# Shaping a minibinder against the TnpV protein

An exposed phenylalanine marks one end of a helical site on the TnpV protein. From there the surface runs past a tyrosine to another phenylalanine set among charged side chains. The binder, a miniprotein of 89 residues, lays its first helix along this stretch.

Target sequence: MILKSEKRFYDDKEKKYKQPLCEFDTENLIVTDTDSSTGASTQNSFVSVYIRRYIPYMLERNPDKLQELVNQGEIYSYLLKLETRAKDAEFDQIEKWLASDKEYLLAVKNDDFMKRTQLYNAFQEQARELILDSIIFV

Starting binder: MLNNKNLTKKERRVLLKFIIAKDYLLIILKSVDGLSDDEIDKIYNIVVDKAEKVVEEYLKSKDNDAELFFIALLIFMISEAIKEIKERQ

Predicted starting complex, target first:
């Protein structure tokens, strides 16, 4: 499903309206923005678990918010800010656990690379679940 | 550990990812049939030395997507390890 802005690019040379100024492909997570003065388009995409989970959630719970952001041409900046906030929170949580978890610190001291990798992966999974619940599914 | 210096957040994220990438490399090398412990250590050190340069270049860039960099770094390290393994067969 592609959300399209109500406003379209007006081509002064051809004297007609063309593509929407903003389009959001909600399945491929691609935002296409068109400069209203030049008609030049740019595409930006998202791949993170945070945006991949946020978009289906919002399409079910509050699709009008996504359409409004597309109409305003703000969907890319909004999603980028949300993604950055989520990734930063995830890293901050992982860093805290790695600095204080006794099992991890022992694995580092013993050079137990298998165990410290297993613990890191578990912390990342746990942090992602916390951040999804606190920042994304709200 | 990583935070005993005045490192930026980007530097801490990337260096943590590099530690984990090195651990994955070691796990993979130990799973390869026909490699001695000495060969594993030699291949590991060669690949890690090359990967350090890739990490240094990334830290100089403006990119902040440490997850994509980590995947690219893993692919690079595995590719270099395969080259070294083939030379010893």
């Amino acid at each position: 499903m592609i959300l399209k802005s109500e406003k379209r690019f007006y081509d002064d040379k051809e004297k007609k309206y063309k593509q929407p100024l903003c389009e959001f492909d909600t399945e491929n997570l691609i935002v296409t923005d068109t400069d209203s003065s030049t008609g030049a388009s740019t595409q930006n995409s998202f791949v993170s678990v945070y945006i991949r989970r946020y978009i289906p959630y919002m399409l079910e719970r509050n699709p009008d918010k996504l359409q409004e952001l597309v109409n305003q041409g703000e969907i890319y900046s909004y999603l980028l800010k949300l993604e950055t906030r989520a990734k930063d929170a995830e890293f901050d949580q992982i860093e805290k656990w790695l600095a204080s978890d006794k099992e991890y610190l022992l694995a580092v001291k013993n050079d137990d690379f298998m165990k410290r990798t297993q613990l890191y992966n578990a912390f990342q999974e746990q942090a992602r679940e916390l951040i999804l619940d606190s920042i994304i599914f709200v | 550990m990583l935070n005993n210096k005045n490192l930026t957040k980007k530097e801490r994220r990337v260096l943590l990812k590099f530690i984990i990438a090195k651990d994955y490399l070691l796990i993979i090398l130990k799973s390869v049939d026909g490699l001695s412990d000495d060969e594993i250590d030699k291949i590991y050190n060669i690949v890690v030395d090359k990967a350090e340069k890739v990490v240094e270049e990334y830290l100089k860039s403006k990119d902040n997507d440490a997850e994509l960099f980590f995947i690219a770094l893993l692919i690079f390290m595995i590719s270099e390890a395969i080259k070294e393994i083939k030379e010893r067969q």

All structures and outcomes here are computed, so they describe predicted interface quality that no experiment has checked. Each step modifies the running best and is compared with it.

## 1. Positions 9 and 24

Glutamate goes in place of both Lys9 and Tyr24 in the binder's first helix. Lys9 lies against target Phe91 and pairs with Asp92, while Tyr24 rests on target Thr117 and hydrogen-bonds to Asn121. The variant underperforms heavily in silico, with no reliable placement on the target. Repulsion from Asp92 and loss of the ring are both plausible causes.

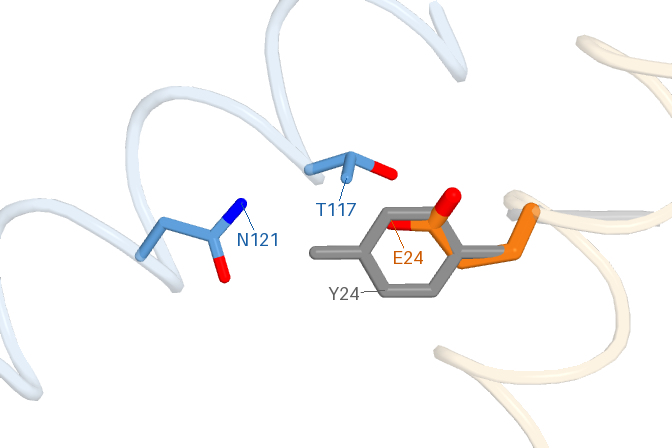
Glutamate in place of Tyr24, overlaid on the earlier pose near target Thr117 and Asn121, with the old side chain gray, the new one orange and target residues blue. Only one of the repeated predictions is pictured each time, with dashes for its possible hydrogen bonds; the text goes by what most predictions agree on, which may be fewer bonds.

## 2. Position 27

Valine comes in place of Ile27, a first-helix residue touching target Phe113, Met114 and Thr117. The result is about level, so the start remains the running best. Valine reaches the same partners, suggesting that a smaller branched hydrocarbon suffices, although contacts shift around binder Lys9 and Leu16.

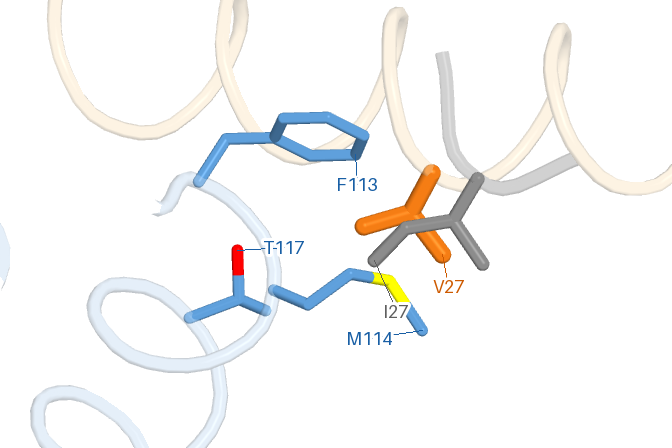
Valine in place of Ile27, beside target Phe113, Met114 and Thr117.

## 3. Position 67

The third helix receives aspartate in place of Glu67, which forms a salt bridge with target Arg128. This change outperforms the start in silico and is carried forward. Asp67 pairs with target Lys87 instead, and its shorter, less flexible side chain may suit that pairing.

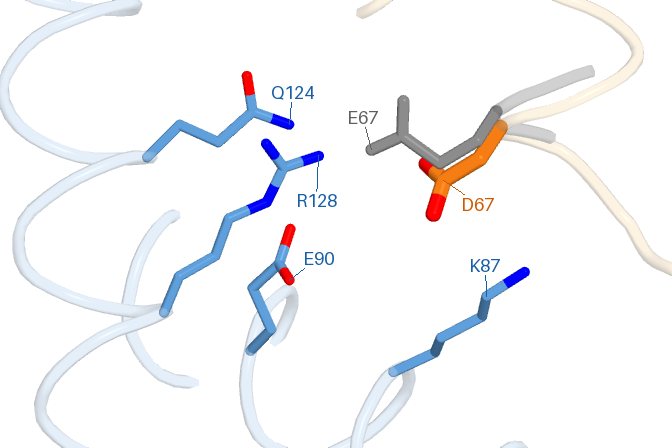
Aspartate in place of Glu67, with target Lys87, Glu90, Gln124 and Arg128.

## 4. Position 17

Tyrosine stands in place of Lys17, which hydrogen-bonds from the first helix to target Tyr120. In silico the variant outperforms the running best and succeeds it. Tyr17 only grazes Tyr120, so the benefit may be indirect: binder Ile27 settles against target Thr117, and binder Asp67 against target Lys87.

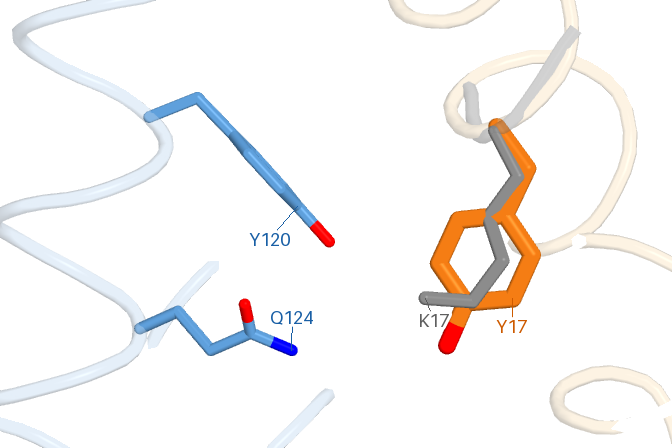
Tyrosine in place of Lys17, near target Tyr120 and Gln124.

## 5. Position 30

Late in the first helix, Lys30 leans on target Phe113. With tyrosine in its place, the design performs much as before, and lysine stays. The ring also meets Phe113, apparently offering no more than the lysine's hydrocarbon stem.

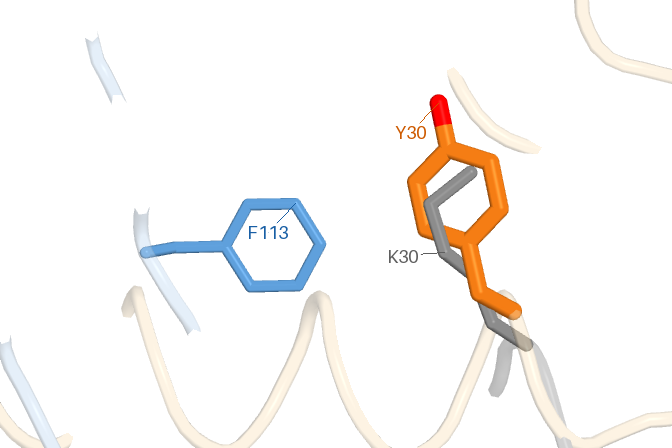
Tyrosine in place of Lys30, beside target Phe113.

## 6. Positions 17 and 23

This step puts arginine in place of Tyr17, which skims target Tyr120, and valine in place of Asp23, which touches target Phe113 and pairs with Arg116. The pair underperforms by a wide margin in silico, and no dependable complex emerges. Losing the salt bridge is a likely cause, though this step cannot separate the two changes.

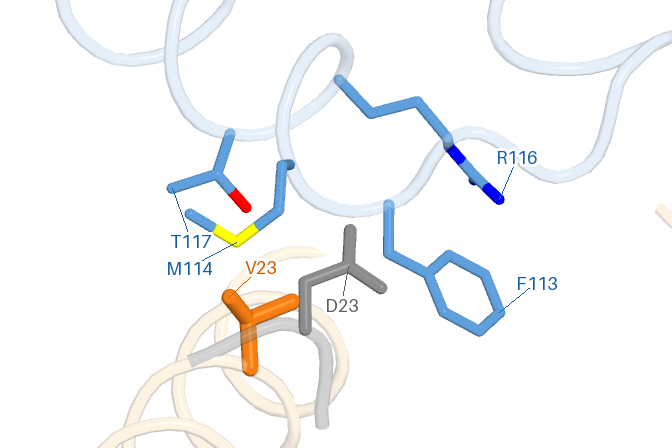
Valine in place of Asp23, with target Phe113, Met114, Arg116 and Thr117.

## 7. Positions 2 and 16

Isoleucine goes in place of Leu2, a loop residue brushing target Glu95 and Leu98, and glutamate in place of Leu16, which nestles from the first helix against target Leu98 and Tyr120. In silico the design underperforms severely, and its position on the target is uncertain. A charge in that hydrophobic patch probably costs more than the mild loop change, but neither is tested alone.

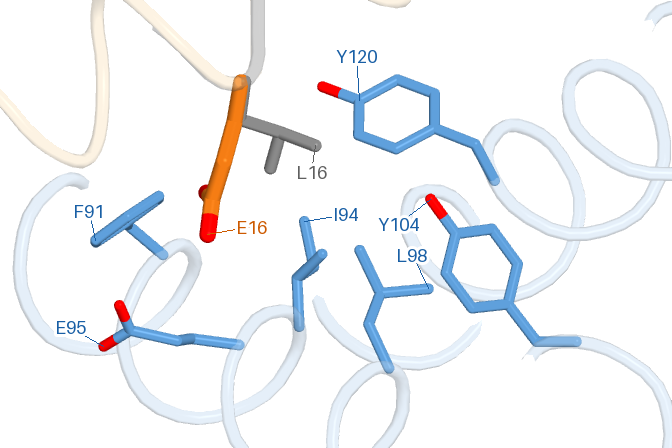
Glutamate in place of Leu16, overlaid on the earlier pose among target Phe91, Ile94, Leu98 and Tyr120.

## 8. Position 87

Lysine is tried in place of the binder's Glu87, a third-helix residue with no lasting target contact. The outcome is essentially a tie, and the change is dropped. The lysine finds no partner either, which may explain why reversing the charge matters so little.

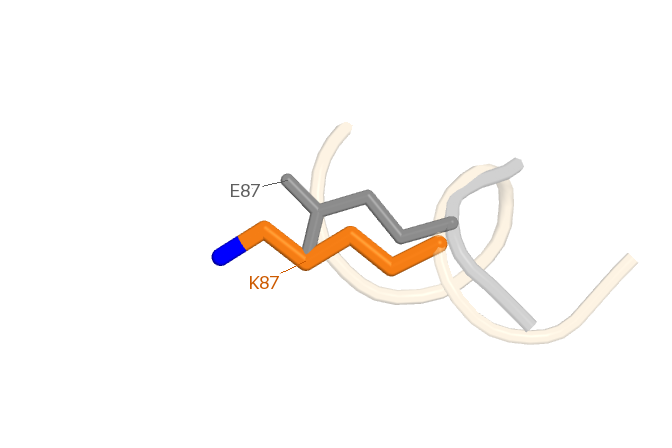
Lysine in place of binder Glu87, with no target residue near enough to draw.

## 9. Position 13

Methionine comes in place of Arg13, a first-helix residue that pairs with target Asp88, lies on Phe91 and hydrogen-bonds to the backbone of Lys87. The variant underperforms in silico. Methionine keeps only the Phe91 contact, so arginine's charged tip appears to contribute something that a greasy chain cannot.

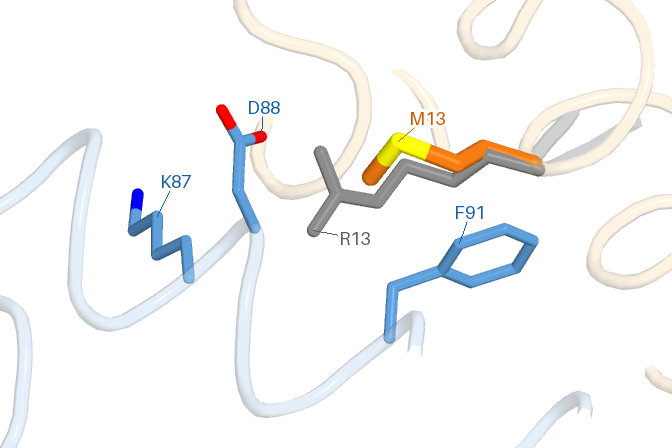
Methionine in place of Arg13, with target Lys87, Asp88 and Phe91.

## 10. Position 27

Asparagine stands in place of Ile27, which sits against target Phe113, Met114 and Thr117. In silico, this underperforms the running best. Asn27 still touches Phe113 and hydrogen-bonds to Thr117, but loses Met114, while binder Leu16 shifts from target Tyr120 to Phe91. Since valine is tolerated, polarity seems the likelier problem than size.

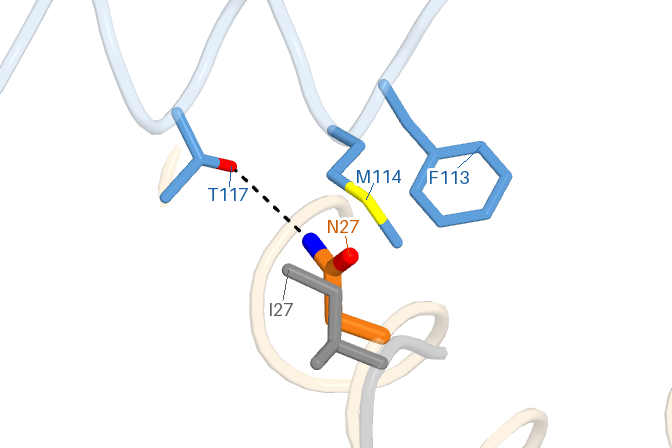
Asparagine in place of Ile27, beside target Phe113, Met114 and Thr117.

## 11. Position 67

The change is methionine in place of Asp67, which lies against target Lys87 in a salt bridge. It underperforms sharply in silico. Met67 merely brushes target Glu90 and Gln124, and binder Lys9, Arg12 and Arg13 all give up some contact. The acid may therefore help to seat the first helix as well.

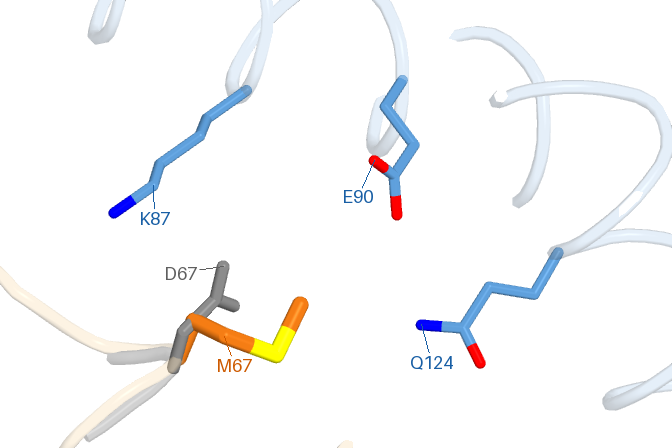
Methionine in place of Asp67, near target Lys87, Glu90 and Gln124.

## 12. Positions 19 and 20

Midway along the first helix, glutamate goes in place of Ile19, which just reaches target Arg116, and valine in place of Ile20, which rests on target Tyr120. Together they outperform the running best in silico, and both are kept. Val20 still meets Tyr120, while Glu19 has no steady partner. These contacts do not explain the gain, and neither change can be credited alone.

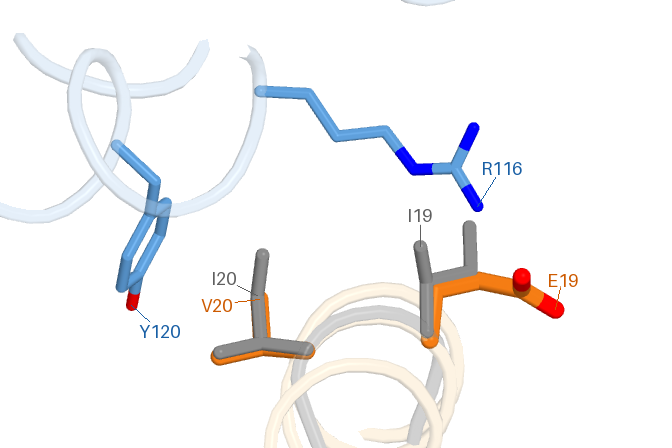
Glutamate in place of Ile19 and valine in place of Ile20, with target Arg116 and Tyr120.

## 13. Position 82

Alanine comes in place of Ile82, a third-helix residue that makes no sustained contact with the target. Performance is about the same, so isoleucine remains. Ala82 is also away from the interface, presumably the reason for the flat result.

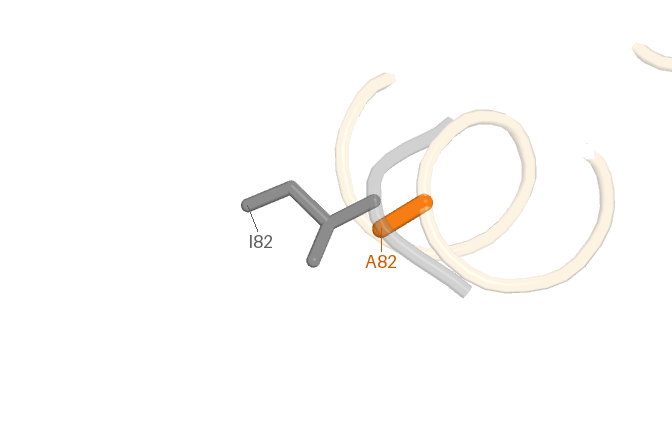
Alanine in place of Ile82, with no target residue close enough to show.

## 14. Position 30

Leucine is tried in place of Lys30, the neighbor of target Phe113. The variant roughly matches the running best without displacing it. Leucine touches the same ring, so a more hydrophobic side chain seems to add little here.

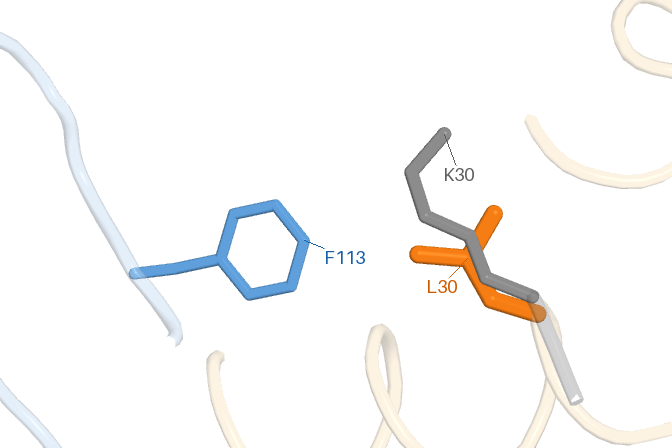
Leucine in place of Lys30, beside target Phe113.

## 15. Positions 9 and 12

This step sets isoleucine in place of Lys9, which contacts target Phe91 and Asp92, and methionine in place of Arg12, which lies along target Glu95 and pairs with it. In silico the design underperforms greatly, yielding no trustworthy arrangement of the complex. Stripping positive charges that face target acids is the probable cause, though each change's share is unknown.

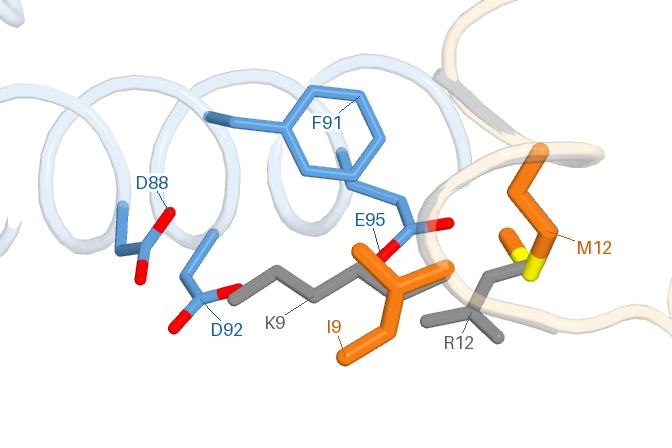
Isoleucine in place of Lys9 and methionine in place of Arg12, overlaid on the earlier pose near target Asp88, Phe91, Asp92 and Glu95.

## 16. Positions 20 and 30

Leucine goes in place of Val20, which touches target Tyr120, and phenylalanine in place of Lys30, which touches target Phe113. The design comes out about even, and neither change is kept. Both positions retain their partners, although binder Asp23 lies less snugly against target Arg116. Extra bulk appears to bring no net benefit.

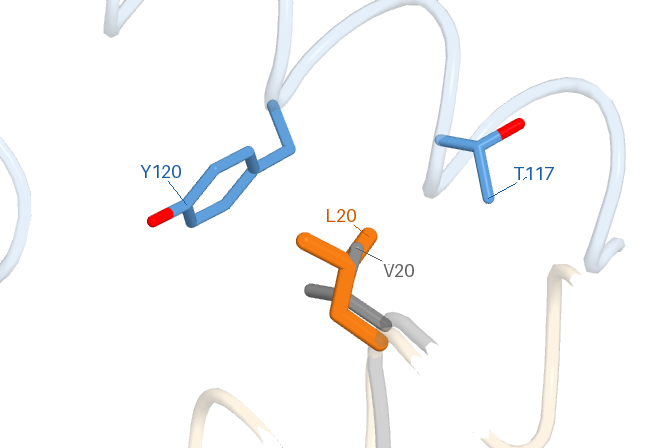
Leucine in place of Val20, near target Thr117 and Tyr120.

## 17. Position 23

The first helix takes tryptophan in place of Asp23, which lies against target Phe113 and Arg116 and forms a salt bridge with the latter. The variant underperforms in silico. Trp23 spreads over target Tyr104, Arg116, Thr117 and Tyr120, but this broader contact apparently fails to repay the lost charge pair.

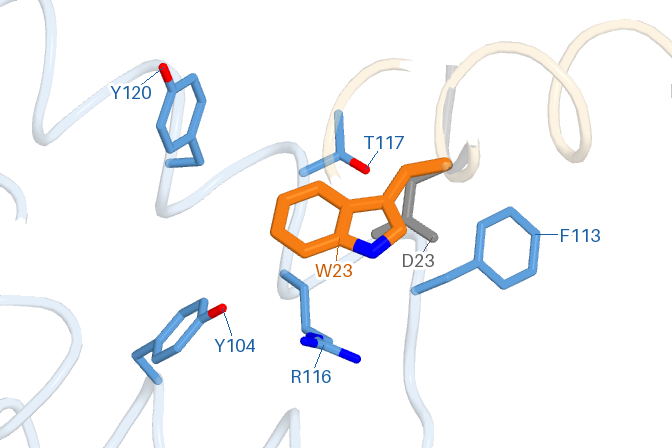
Tryptophan in place of Asp23, among target Tyr104, Phe113, Arg116, Thr117 and Tyr120.

## 18. Position 23

Valine alone now stands in place of Asp23, the partner of target Phe113 and Arg116. In silico it underperforms by a large margin. Val23 touches only Phe113, offering neither the salt bridge nor the reach that may partly compensate in tryptophan. This change could thus be enough to account for step 6.

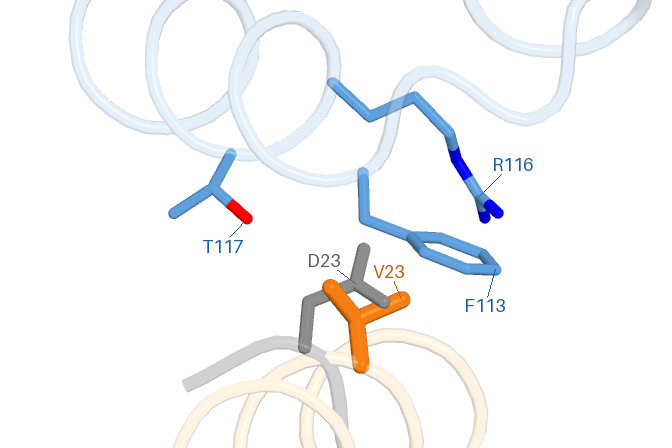
Valine in place of Asp23, with target Phe113, Arg116 and Thr117.

## The best design and what the target favors

The overall best is the design from step 12, which far outperforms the start in silico. It carries tyrosine in place of Lys17, glutamate in place of Ile19, valine in place of Ile20 and aspartate in place of Glu67.

Final binder: MLNNKNLTKKERRVLLYFEVAKDYLLIILKSVDGLSDDEIDKIYNIVVDKAEKVVEEYLKSKDNDADLFFIALLIFMISEAIKEIKERQ

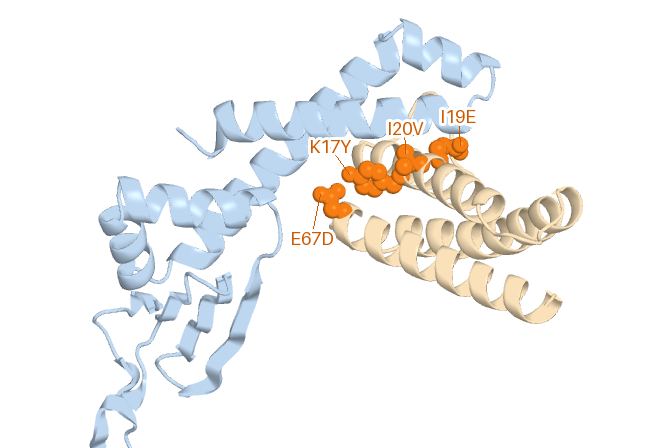
The final complex, with the target pale blue, the binder pale orange and side chains that differ from the start as orange spheres.

The predictions favor a hydrophobic stripe supported by matching charges. Binder Lys9, Arg12 and Arg13 supply positive tips for target Asp92, Glu95 and Asp88, with the stems of Lys9 and Arg13 against Phe91. Aspartates are preferred at binder positions 23 and 67, facing target Arg116 and Lys87.

Along the stripe, binder Leu16 meets target Phe91, Leu98 and Tyr120, and an aliphatic side chain at position 20 also covers Tyr120. Binder Tyr24 reaches target Thr117 and Asn121, while Leu26 and an isoleucine or valine at position 27 flank target Phe113. Support for positions 9, 12, 16, 20 and 24 comes from contacts and paired changes only, and Leu26 is never varied. Position 30 accepts lysine, leucine or an aromatic ring about equally.

For predicted binding, the changes to avoid are those that trade a salt bridge for a hydrophobic side chain, even a large one, or put a polar group where the target offers a hydrophobic patch.